The target is CyaY from Myxococcia, an iron donor protein of the frataxin family.

Target sequence: MEEKVYRQLVDQAFARIDAAFEDADPDLAESALSQGTLTVTFNNRLRLIISPQTPVRQIWVAFRDRAWHLDHQADTGSWVDDRGQGVELYRLVEQLAHEQAGLQIRV

The site lies mostly on the target's β-strands. It includes a hydrophobic patch around I49, W60 and A62, the basic pair R45 and R47, a polar stretch from S34 to T39, and P55 and V56 in a neighbouring helix. The binder is a 66-residue miniprotein that meets this surface with two helices.

Starting binder: SKEKKKEKKIASDLVSFFLYSRMRREIERVAKEKSGEEALREMERIWLEYVKKFNELVDEVDDYFQ

Predicted starting complex, target first:
Amino acid sequence: MEEKVYRQLVDQAFARIDAAFEDADPDLAESALSQGTLTVTFNNRLRLIISPQTPVRQIWVAFRDRAWHLDHQADTGSWVDDRGQGVELYRLVEQLAHEQAGLQIRV
Amino acid sequence: SKEKKKEKKIASDLVSFFLYSRMRREIERVAKEKSGEEALREMERIWLEYVKKFNELVDEVDDYFQ
Repeated sequence: MEEKVYRQLVDQAFARIDAAFEDADPDLAESALSQGTLTVTFNNRLRLIISPQTPVRQIWVAFRDRAWHLDHQADTGSWVDDRGQGVELYRLVEQLAHEQAGLQIRV
Repeated sequence: SKEKKKEKKIASDLVSFFLYSRMRREIERVAKEKSGEEALREMERIWLEYVKKFNELVDEVDDYFQ
């Protein structure tokens, strides 16, 4: 994948996630983009950290003691973990927002 | 005061920029010098260290303003 295409896909993914929190109650969760890292902070002070990983053309995600390396799926426009965990980026964000902050958002 | 809050936020943003820039530079070096699973493990170690330090920074800033 060309680096320019990868950056466009990451920008689209980050914008999509950031937009999902735009109308959410900021007392429950907020997203913020800083220096290429997208952070979602829940009201229990736990943070979802989402970073581009350019050398491997992936998005890397950390939450608590878990981490995921996600590959883009051109067929579906999704980002799926490649370690057999069956995790997809947008569904993970929805699940954590609900579990940690009681939010029902659609990404 | 409002001025001190602005100064603390600017300082924390500068520290955050330094942590991110160092992490990115180290990961780029590993990706250039190594390949395969060894490179991925080292890149993950570097990135998780950044995540830890970033979380410590944000917690320290939040505690300062409480």

Each mutant is compared with the baseline, the best design up to that point. All structures and changes in binding described here are computed, and none has been checked by measurement.

## Mutant 1

F17→H + W47→L + D62→W is far less likely to bind, by the model. In the baseline, binder F17 rests against target Q35, and binder D62 forms a salt bridge with target R47. Binder W47 covers target W60, V61 and A62 and hydrogen-bonds to target S51. The mutant has no reliable pose, so its contacts cannot be read. Giving up a large buried ring and a charge pair together is plausibly too costly, but the blame cannot be divided.

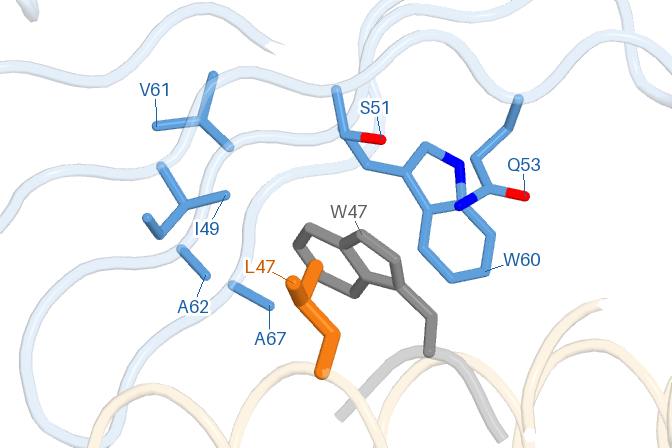
W47→L beside target S51, W60 and A62, with the old side chain in gray, the new one in orange and target residues in blue. These views use one predicted model apiece and draw its polar contacts as dashes; the discussion ignores those that don't recur across predictions.

## Mutant 2

With F54→N + D59→Y, the modelled interface deteriorates sharply. Both positions are in the binder's second helix. F54 lies against target I49, whereas asparagine makes only a backbone hydrogen bond with target R47. D59 pairs with target R45 and R47, whereas tyrosine merely leans on R45. Binder N55 also loses its hydrogen bond to target R47. Either the lost hydrophobic cover or the lost charge could explain the drop.

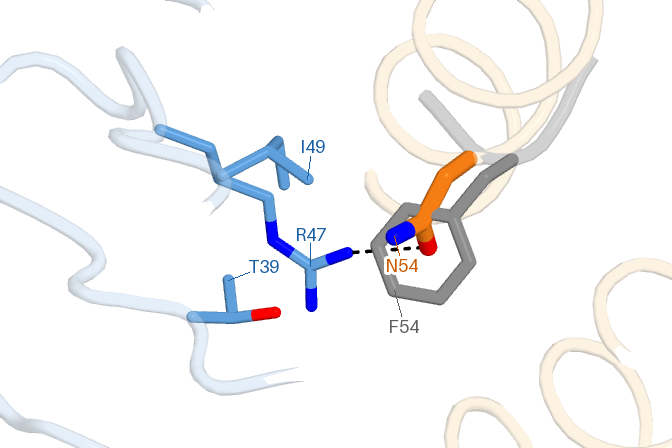
F54→N with target T39, R47 and I49.

## Mutant 3

F17→Y + D59→W ranks lower. Tyrosine keeps the first helix's contact with target Q35. Tryptophan lies against target R45 but cannot replace the aspartate's salt bridges, and binder N55 again lets go of target R47. The contacts suggest that position 59 is the costlier change, though it is not tested alone.

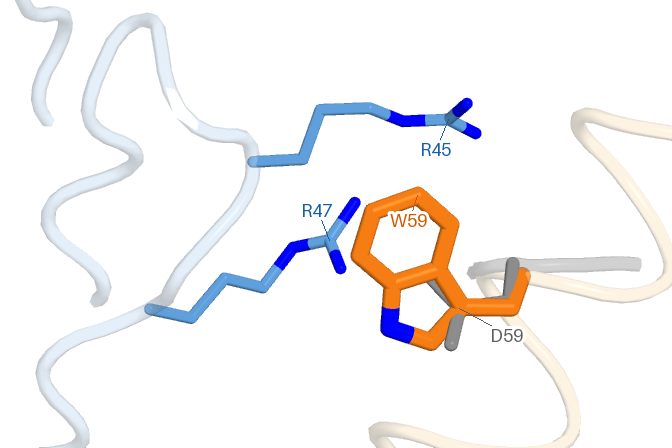
D59→W with target R45 and R47.

## Mutant 4

E44→I + V51→A is expected to hurt badly. Isoleucine keeps binder E44's contact with target W60 and H69, but not its hydrogen bond to H69 or its salt bridge to target R83. Binder V51 sits snugly on target I49 and A62, which alanine hardly reaches. Nearby binder residues gain some contacts, while W47 loses its hydrogen bond to target S51. A gap over the hydrophobic patch is one possible cause, and the missing polar bonds are another.

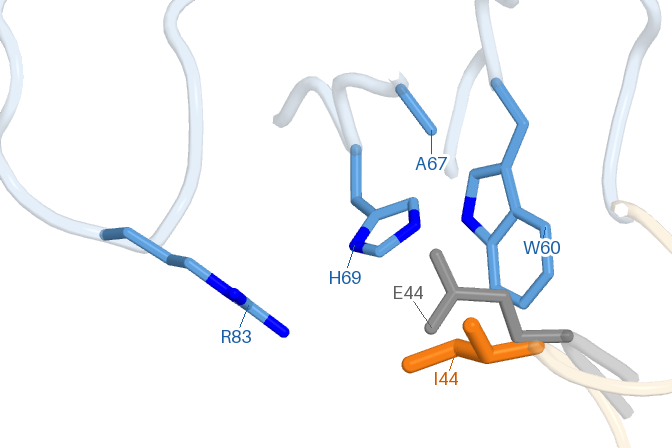
E44→I with target W60, H69 and R83.

## Mutant 5

L40→Y leaves the ranking essentially unchanged. Binder L40, in the second helix, only grazes target V56 and W60. Tyrosine settles against both, reaches target H69, and hydrogen-bonds to target Q58, H69 and D82. Meanwhile binder M43 loses contact with target W60. The richer contacts bring no evident predicted gain, and the starting design remains the baseline.

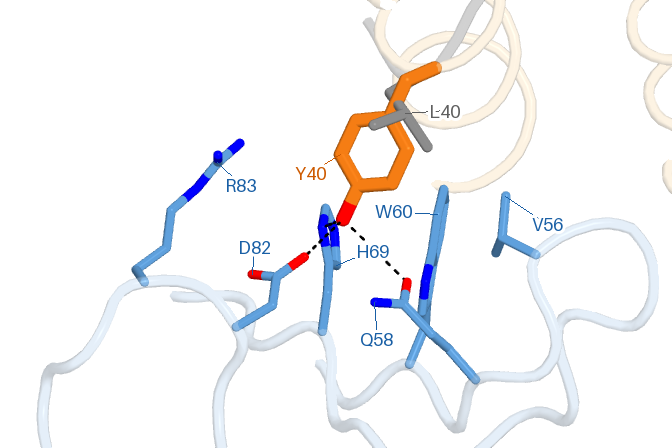
L40→Y among target V56, Q58, W60, H69 and D82.

## Mutant 6

V58→L is more likely to bind, by the model. Like valine, the leucine in the second helix lies against target R47, and it adds a backbone hydrogen bond with that residue. Binder D59 gains a backbone hydrogen bond with target R45, though its salt bridge is now to R47 only. Arginine has a long nonpolar stem, and the longer leucine may fit it better, helping to seat this end of the helix. V58→L is carried into the new baseline.

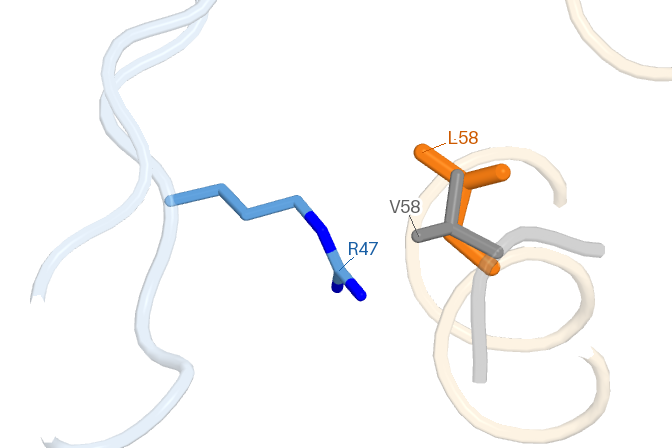
V58→L beside target R47.

## Mutant 7

The modelled interface deteriorates with R24→Y + V51→F + D59→K. Binder R24 has no lasting contact, whereas tyrosine hydrogen-bonds to target T37 and meets target P52. Phenylalanine at 51 keeps target I49 and A62 and extends to F63. Lysine at 59, however, abandons both target arginines, and binder Y50 and N55 lose their hydrogen bonds to target T37 and R47, respectively. A positive charge facing arginines is a likely liability that could mask any benefit from the rings.

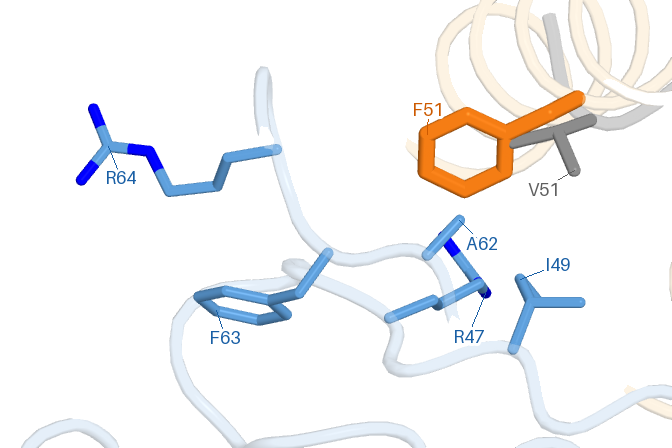
V51→F with target I49, A62 and F63.

## Mutant 8

R24→H ranks about level with the baseline. Neither arginine nor histidine holds a stable contact with the target from this first-helix position, and the only addition is binder M43 touching target V56. Exchanging one unengaged side chain for another seems to matter little, and the substitution is not kept.

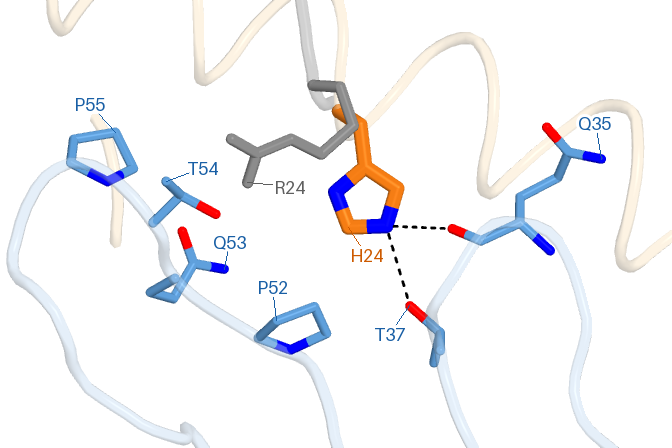
R24→H near target Q35, T37 and P52.

## Mutant 9

I27→F is expected to hurt. Binder I27, in the first helix, touches target Q53 and P55, but phenylalanine retains only Q53. Binder A31 also comes away from target P55, and binder E44 loses its salt bridge to target R83, although binder W47 picks up target A67. The bulkier ring probably fits poorly here and nudges the helix off the proline.

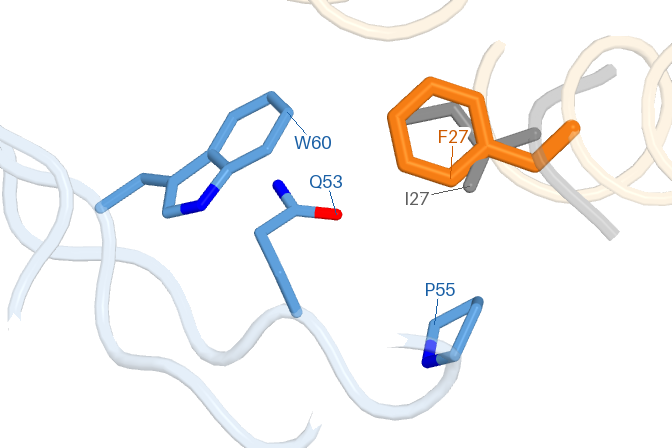
I27→F with target Q53, P55 and W60.

## Mutant 10

A31→D + D59→F ranks far lower. Aspartate at 31 still touches target P55, but sets a charge against a nonpolar ring. Phenylalanine at 59 rests on target R45 without the salt bridge to R47, and the bond from binder N55 to target R47 disappears. As with tyrosine and tryptophan, an aromatic ring appears a poor replacement for this acid, although position 31 may share the cost.

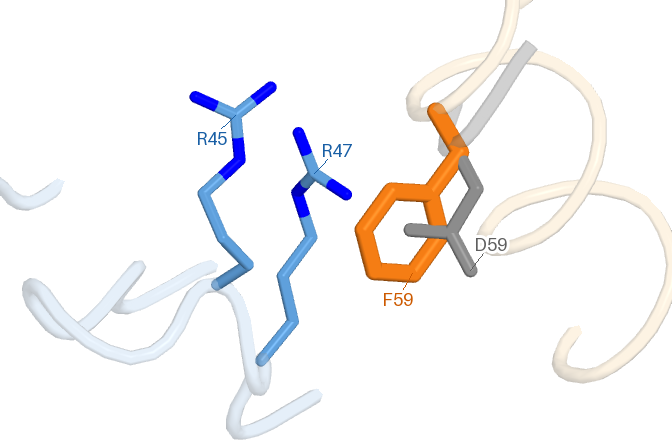
D59→F with target R45 and R47.

## Mutant 11

By the model, D59→R + D63→G is much less likely to bind. The binder's D59 and D63 form salt bridges with target R47 and R45, respectively. The new arginine only brushes target R47, the glycine makes no lasting contact, and binder N55 loses its hydrogen bond. Like charges now face each other, and glycine may also loosen the helix. A new bond from binder Y20 to the backbone of target Q35 does not make up the difference.

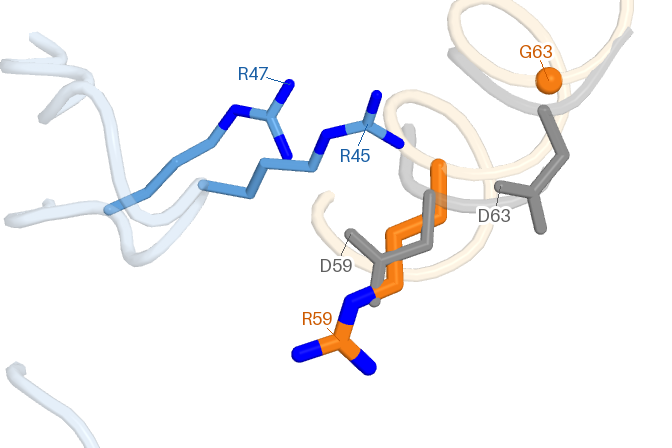
D59→R + D63→G with target R45 and R47.

## Mutant 12

R24→H + L40→H + D59→V makes the modelled interface deteriorate greatly. Binder H24 remains unengaged, while H40 hydrogen-bonds to target Q58 and H69 and lies against W60. Valine at 59 scarcely reaches target R47. Binder N55 loses its bond to that arginine, and binder F54 leaves target T39. Since R24→H alone is neutral and H40 adds contacts, the missing aspartate is the leading suspect.

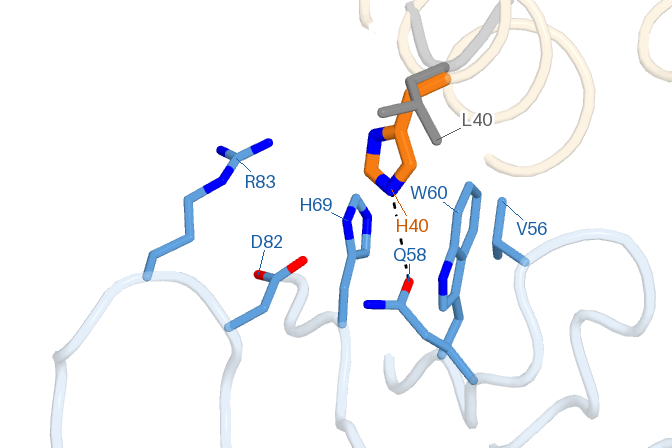
L40→H with target Q58, W60 and H69.

## Mutant 13

E44→A makes no appreciable difference to the ranking, and the baseline stays. Alanine still touches target W60 but gives up the glutamate's bonds to target H69 and R83. Binder W47 also loses its hydrogen bond to target S51. These polar links therefore look dispensable, perhaps because water can satisfy the same groups. By inference, mutant 4 suffers more from V51→A, or from isoleucine itself at 44, than from losing the glutamate.

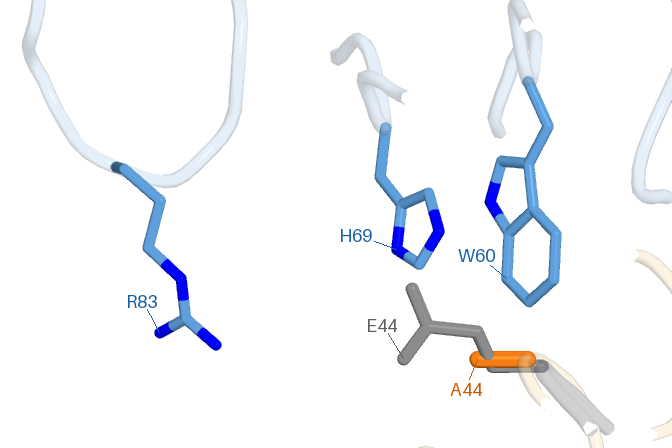
E44→A with target W60, H69 and R83.

## Mutant 14

F17→Q + W47→L + D59→H is expected to hurt severely. Glutamine at 17 only skims target S34 and Q35. Leucine at 47 touches target I49, W60 and A62, but misses the tryptophan's contacts with S51 and V61. Histidine at 59 hydrogen-bonds to target R45, with no salt bridge to R47. The whole binder shifts, bringing its S16 and Y20 to target R47 and taking its I27 off target P55. The original pose may depend on the large tryptophan, the acid, or both.

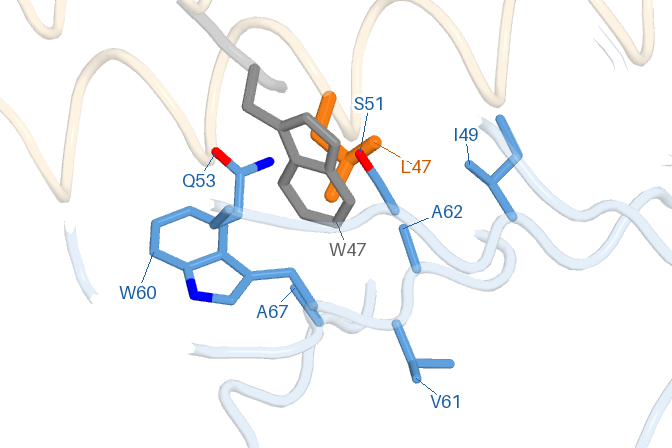
W47→L with target I49, S51, W60, V61 and A62.

## Mutant 15

With Y20→F + R24→H, the modelled interface improves. Binder Y20 lies against target Q35 and G36, whereas phenylalanine moves onto T37. Binder H24 now hydrogen-bonds to target T37 and the backbone of Q35, and touches P52. Binder F17 gains a backbone hydrogen bond with target S34, and binder S21 meets target Q35. Some contacts go, including binder Y50's bond to target T37 and binder I27's contact with target P55.

Because R24→H alone changes little, the gain seems to need Y20→F, either by itself or in partnership. Removing the hydroxyl may let the first helix settle where the histidine can engage. Both substitutions join the baseline.

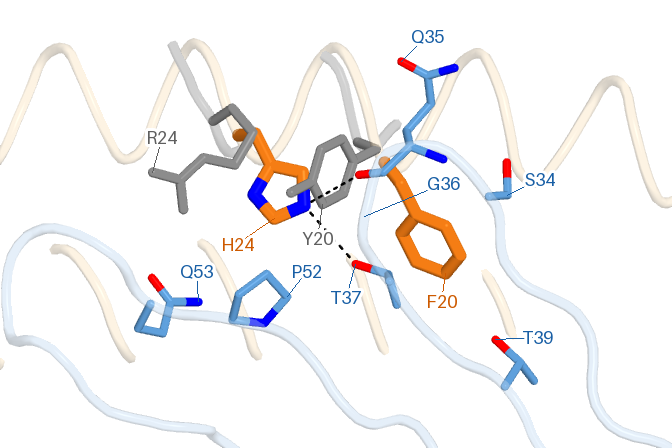
Y20→F + R24→H with target S34, Q35, T37 and P52.

## Mutant 16

M23→K + A31→E + D63→K ranks much lower. Lysine at 23, like methionine, only grazes target T37 and S51. Glutamate at 31 stays on target P55, again putting charge against the proline. Lysine at 63 forfeits the salt bridge to target R45 and may repel it. In the first helix, F17 and H24 lose their bonds to target S34 and T37, respectively. Any of these new charges could contribute.

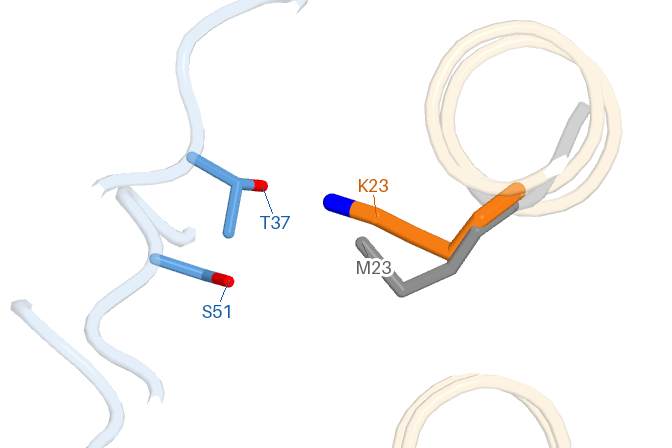
M23→K near target T37 and S51.

## Mutant 17

S16→K + L40→Y + E56→K is expected to help. Binder K16 only brushes target A32, S34 and T39, and binder position 56 stays clear of the target. Tyrosine at 40 extends the leucine's contact with target V56 to W60 and H69, and hydrogen-bonds to target Q58, H69 and D82. Binder F20 and W47 both gain target I49, though W47 loses its bond to target S51.

The tyrosine is the most visible change, but it is neutral alone in the starting design. The altered background or the lysines may matter, and the contacts do not settle which. All three substitutions are kept.

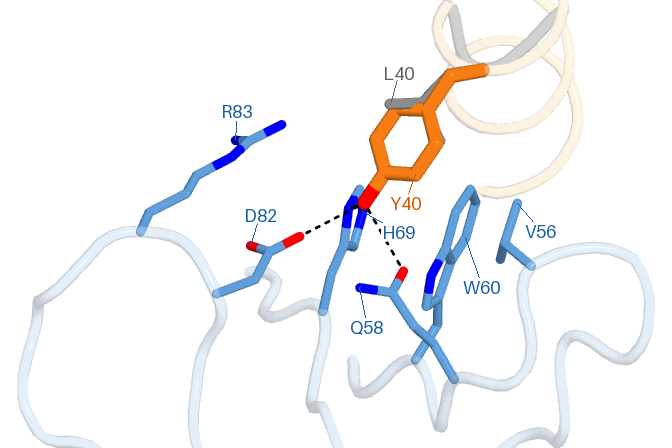
L40→Y with target V56, Q58, W60, H69 and D82.

## What the target wants

Mutant 17 is the best design overall. It carries S16→K + Y20→F + R24→H + L40→Y + E56→K + V58→L, ranks far above the start, and has a confidently predicted interface.

Final binder: SKEKKKEKKIASDLVKFFLFSRMHREIERVAKEKSGEEAYREMERIWLEYVKKFNKLLDEVDDYFQ

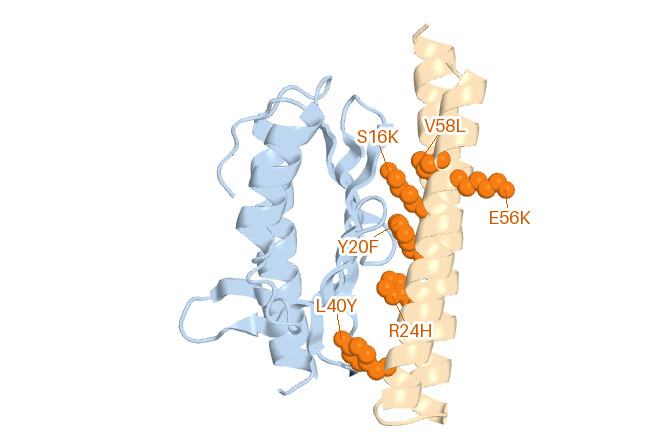
The final complex, with the target in pale blue, the binder in pale orange and the side chains that differ from the start as orange spheres.

The predictions favor a hydrophobic centre on the second helix, with binder W47, V51 and F54 covering the patch around target I49, W60 and A62. Mutants that shrink these residues all rank far lower, though each carries other substitutions too.

At target R45 and R47, they favor acids at binder positions 59, 62 and 63, with N55 hydrogen-bonding and leucine at 58 lying along R47. Every mutant that replaces D59 ranks lower, always in combination, whether the replacement is aromatic, aliphatic or basic.

On the first helix, the model prefers F20 together with H24 against target S34, Q35 and T37. Near target P55, it favors modest nonpolar side chains such as binder I27 and A31. Tyrosine at binder position 40 suits the mixed polar and aromatic surface at target Q58, W60 and H69, although its own benefit is unproven, and binder position 44 tolerates alanine.

The predictions argue against positive charge facing the target's arginine pair, smaller side chains over its hydrophobic patch, and a bulky ring at binder position 27. More tentatively, they also disfavor charge against target P55.